# Changing a helical minibinder against a bacterial YdhG-like domain-containing protein

Target sequence: MNPEVDMFLSKAKKWREEMFLLREIVLDCKLNEQIKWMHPCYTYQNNNIVLIHGFKDYCALLFFKGVLITDKAGLLIQQTENVQDRRQMRFTSLDDIVKLKTLIKDYVKEAIKIEQSGVKVAFKNTAEFNRPEEFEKLLQTDKEIELAFNSLTPGRQRGYLLYFSAAKQPKTRESRIEKYIPKILAGKGLDD

Starting binder, 64 residues: RRLRRDFEKSVDSARDAEDILDFLEILILEAEDDEEFQEVLFDLIFSVLRSAKRKYPNYKFIYE

The site had two main surfaces. The binder's second helix lay across target W37, F55, L62, F64 and R86, while its third met target L162, Y163, A166 and R176 and reached toward D191. The first helix touched target M38, and the binder's tail ran past target F123, F129 and R158.

All structures and shifts in binding described here were computed, not measured. Each step began from the best design so far, called the template.

## Step 1: D19F, E30Y, I62L

According to the structural model, D19F, E30Y and I62L together decreased binding. In the template, binder D19 formed a salt bridge with target K36 and a hydrogen bond to N48, E30 hydrogen-bonded to target H53, and I62 lay against target Q84, F123 and R158. Aromatic replacements could have disrupted the polar pairings, but the variant could not be placed reliably, so the cause remained uncertain.

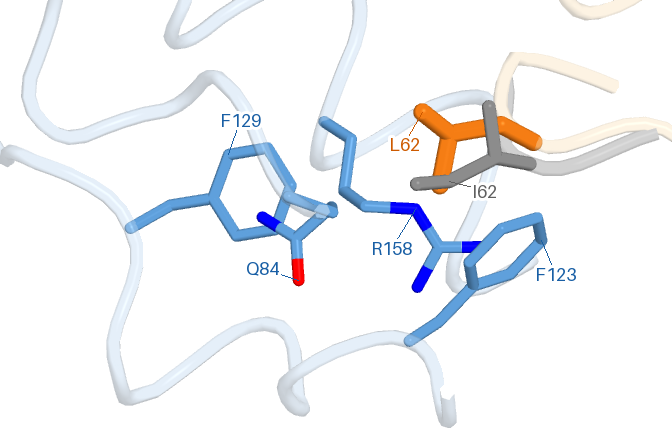
Binder I62L near target Q84, F123, F129 and R158, with the old side chain gray, the new one orange and target residues blue. Only one of the repeated predictions is pictured each time, with dashes for its possible hydrogen bonds; a bond that most other predictions lack is treated as absent in the text.

## Step 2: E30L, Y63D

Swapping in E30L and Y63D left a much weaker predicted binder. Leucine could not supply E30's hydrogen bond to target H53, and aspartate lacked the ring that Y63 rested against target F129, R158 and L162. Either loss might have mattered, though there was no trustworthy arrangement of the new complex to inspect.

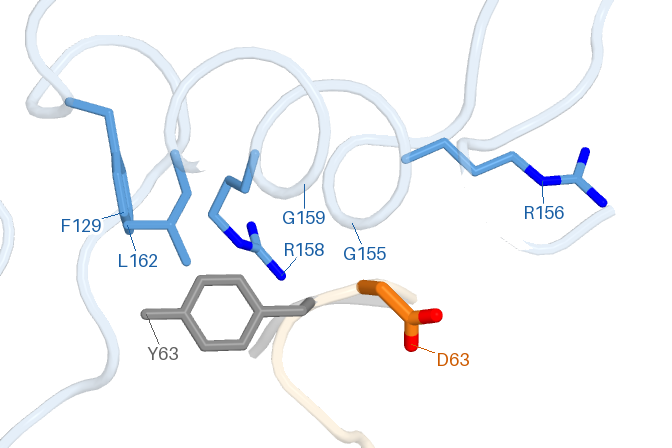
Binder Y63D with target F129, R158, G159 and L162.

## Step 3: E25H, F46Y, R50E

E25H, F46Y and R50E made computed binding weaker. Binder E25 had lain against target R86, F46 against target Y163 and L190, and R50 had hydrogen-bonded to the backbone of target D191. Removing an acid beside an arginine and adding one beside an aspartate both looked unfavorable, but the new geometry was too uncertain to confirm this.

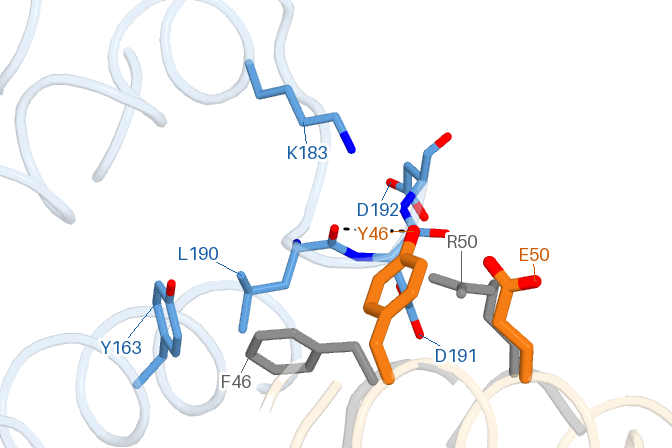
Binder F46Y and R50E near target Y163, L190, D191 and D192.

## Step 4: R1S

Following R1S, the binder was predicted to bind more strongly, and this version became the template. Neither arginine nor serine at the binder's N-terminus made a lasting contact with the target, so the contacts did not explain the gain.

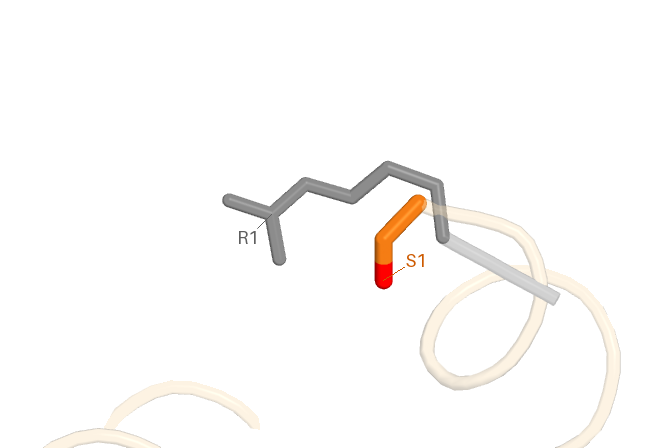
Binder R1S, with no target residue near enough to draw.

## Step 5: L21V, L29F

In the model, L21V with L29F decreased binding, and both were dropped. Binder L21 had rested on target F123, whereas the shorter valine only grazed target R86. Farther along the second helix, F29 kept the backbone hydrogen bond to target Q79 but exchanged contact with target F55 for V83. Poorer packing at either position could have been responsible.

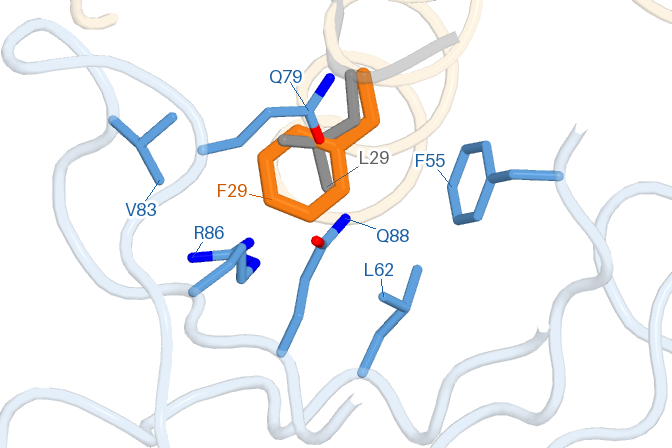
Binder L29F among target F55, L62, Q79, V83 and R86.

## Step 6: D6E, L21E

Introducing D6E and L21E gave a stronger predicted binder, and both were carried forward. In the first helix, the longer E6 reached target M38, where aspartate had made no steady contact. Binder E21 still lay against target F123, and nearby E25 gained a salt bridge to target R86 and a hydrogen bond to the Q84 backbone. These additions plausibly helped, although neither change was tested alone.

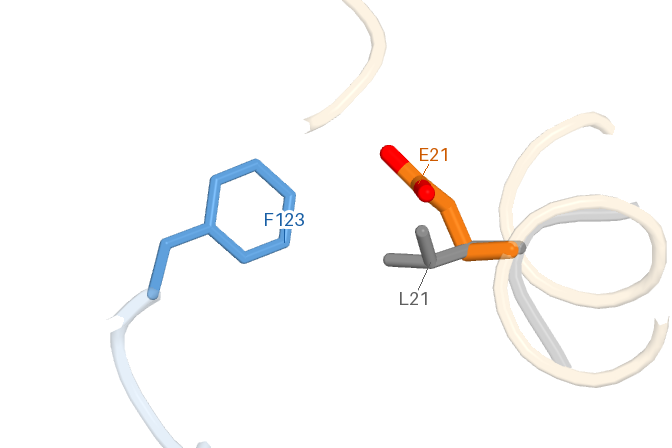
Binder L21E beside target F123.

## Step 7: E21I, E32K

E21I and E32K made modelled binding far weaker. Binder I21 retained contact with target F123. K32 kept a hydrogen bond to target T80 and reached A166, but lost the bond that glutamate had made to target Q79. Binder E25 also let go of the target Q84 backbone. The charge reversal may have unsettled this polar patch, though I21 could have shared the blame.

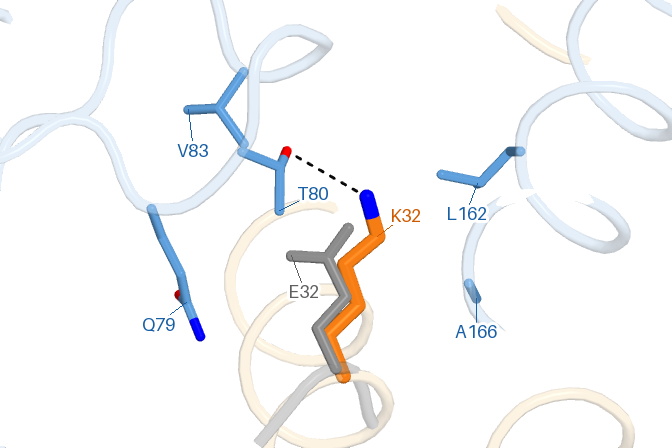
Binder E32K with target Q79, T80, V83 and A166.

## Step 8: F23L, Q38R

After F23L and Q38R, the binder was expected to bind much more weakly. Binder L23 still met target W37. In the third helix, Q38 had hydrogen-bonded to target R176 and the A166 backbone, whereas arginine merely brushed target A166 and K168. A long cation probably suited these basic surroundings poorly, although losing the ring at binder position 23 may also have cost something.

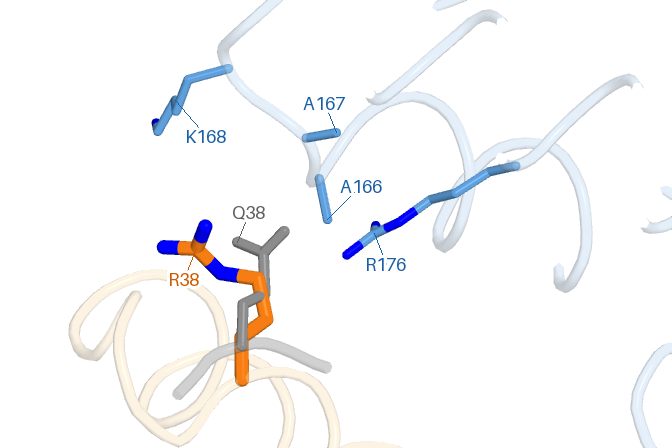
Binder Q38R near target A166, K168 and R176.

## Step 9: F23W, E64R

The structural model indicated that F23W with E64R decreased binding. Binder W23 stayed on target W37, and the terminal R64 gained salt bridges to target D191 and D192 while approaching the positive R156. Meanwhile binder E6 lost target M38, E21 lost target F123, and E25 lost its bond to the target Q84 backbone. Repulsion or these scattered losses may have outweighed the new salt bridges.

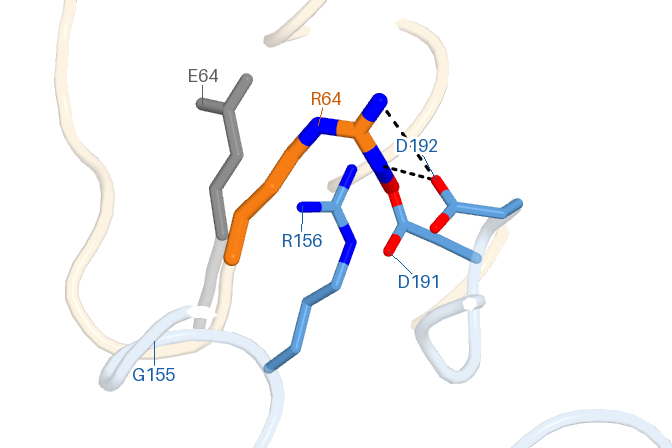
Binder E64R with target G155, R156, D191 and D192.

## Step 10: E21Y, E39A, I62T

Swapping in E21Y, E39A and I62T produced a weaker binder in the prediction. Binder Y21 remained against target F123, but A39 gave up glutamate's hydrogen bond to target Y163 and salt bridge to R176. T62 kept its backbone bond to target R158 while losing isoleucine's packing, and binder E25 lost its salt bridge to target R86. Both smaller side chains were plausible contributors.

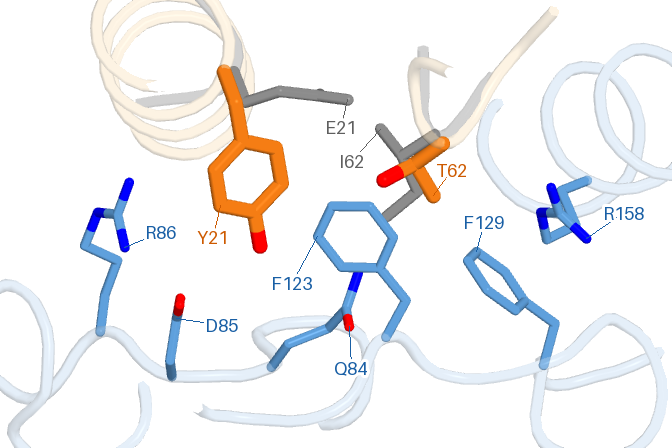
Binder I62T and E21Y near target Q84, R86, F123 and R158.

## Step 11: F23Y, I26M, E32A

F23Y, I26M and E32A made predicted binding weaker. Binder Y23 and M26 both preserved contact with target W37, but A32 could not reproduce the hydrogen bonds to target Q79 and T80. Binder E25 lost its bonds to target Q84 and R86, and D22 came close to the like-charged target D85. The visible damage was mostly polar, though it could not be assigned to one change.

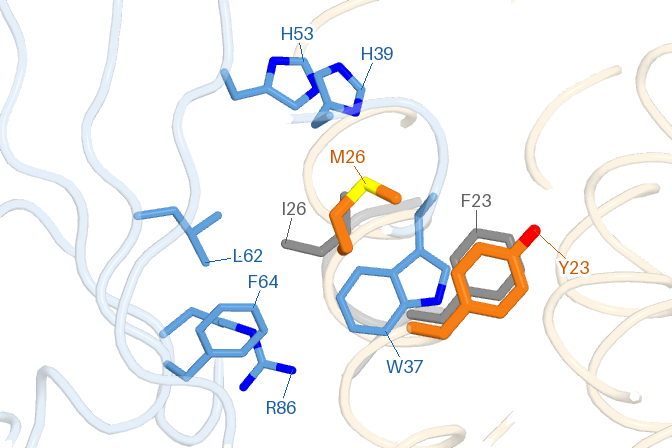
Binder I26M and F23Y among target W37, H39, H53 and F64.

## Step 12: E6K, I26T, F61V

Following E6K, I26T and F61V, the modelled binder bound far more weakly. Binder K6 scarcely reached target M38, and V61 lost phenylalanine's marginal contact with target F123. T26 traded packing on target W37 for a hydrogen bond to R86, which in turn lost its salt bridge with binder E25. A small polar residue may have been a poor match for this largely hydrophobic patch.

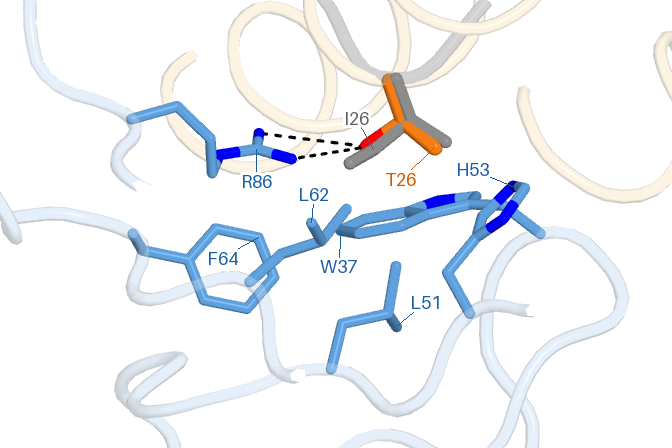
Binder I26T with target W37, L51, F64 and R86.

## Step 13: F7M, E64K

According to the model, F7M and E64K left binding about the same, and the template stood. Binder M7 made less contact with target M38 than phenylalanine had. K64 kept the backbone bond to target T153 and added a main-chain bond with R156, while binder E25 lost its bonds to target Q84 and R86. Gains and losses may have balanced, or these contacts carried little weight.

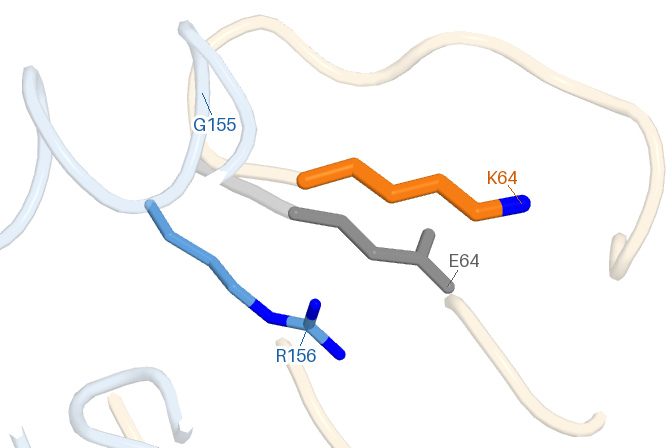
Binder E64K beside target G155 and R156.

## Step 14: Q38E

Substituting Q38E gave a predicted binder about as good as the template, and it was not kept. Glutamate lost the hydrogen bond to the target A166 backbone but stayed against that residue and formed a salt bridge with target R176. That arginine apparently accepted either an amide or an acid as its partner.

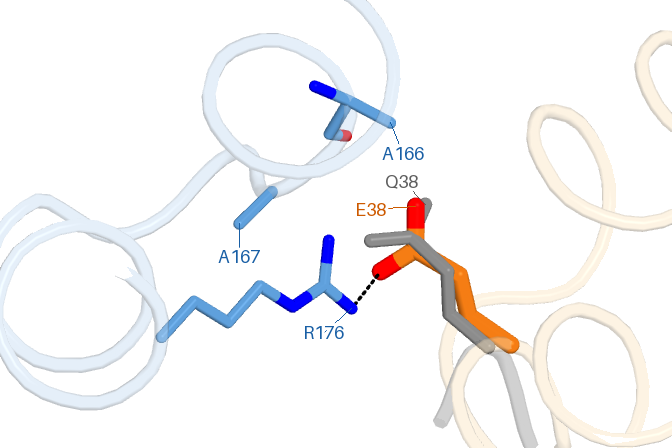
Binder Q38E with target A166, A167 and R176.

## Step 15: D16T, I45L, E64S

D16T, I45L and E64S made computed binding stronger, and all were retained. Binder positions 16 and 45 had no steady target contact before or after, and S64 lost the backbone bond to target T153. Elsewhere, binder E25 gained hydrogen bonds to the target D85 and R86 backbone, and I26 reached target L51, while R15 and E18 lost bonds to target N46 and K120. The benefit may have been indirect, through the seating of the second helix, but the same new contacts had appeared in step 14 without a gain.

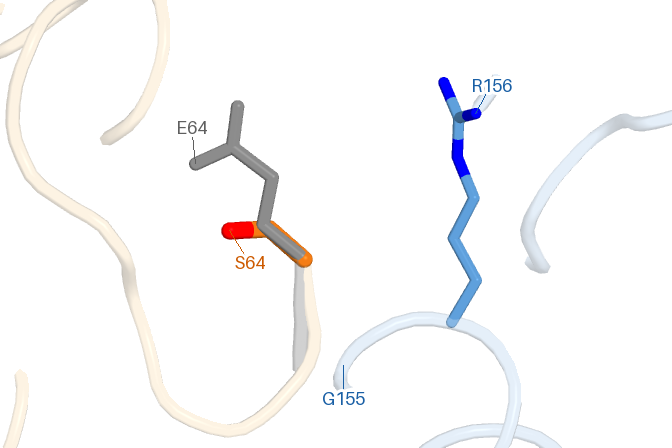
Binder E64S near target G155 and R156.

## The resulting design

The best design came from step 15 and carried R1S, D6E, D16T, L21E, I45L and E64S. Its predicted binding was far better than that of the starting design, and its interface was modelled with confidence.

Final sequence: SRLRREFEKSVDSARTAEDIEDFLEILILEAEDDEEFQEVLFDLLFSVLRSAKRKYPNYKFIYS

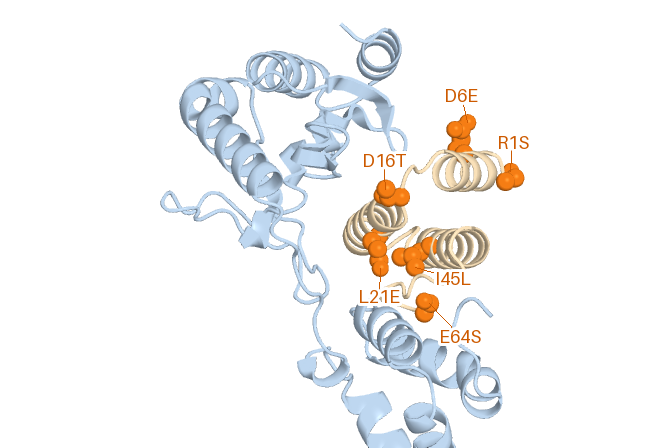
The whole final complex, with the target pale blue, the binder pale orange and side chains that differ from the start as orange spheres.

## What the predictions favored

Along the binder's second helix, the predictions favored hydrophobic side chains bordered by acids. F23 and I26 covered target W37, and L29 fitted against target F55, L62 and V83. Around them, binder D19 paired with target K36, D22 and E25 with target R86, E30 with target H53, and E32 with target Q79 and T80.

On the third helix, they favored glutamine or glutamate at position 38 and glutamate at 39, facing target R176. Aromatic F42 and F46 lay against target Y163, and basic R50 and K53 met target D191. In the tail, bulky I62 and Y63 covered target F123 and F129, whereas position 64 did not need to be acidic.

The designs that fared worst included a cation at binder position 32 or 38, threonine at 26, or aspartate at 63. Each came with other changes, so these were likely liabilities rather than isolated causes. Overall, the predictions favored keeping the central packing and its acidic border intact while adjusting the periphery.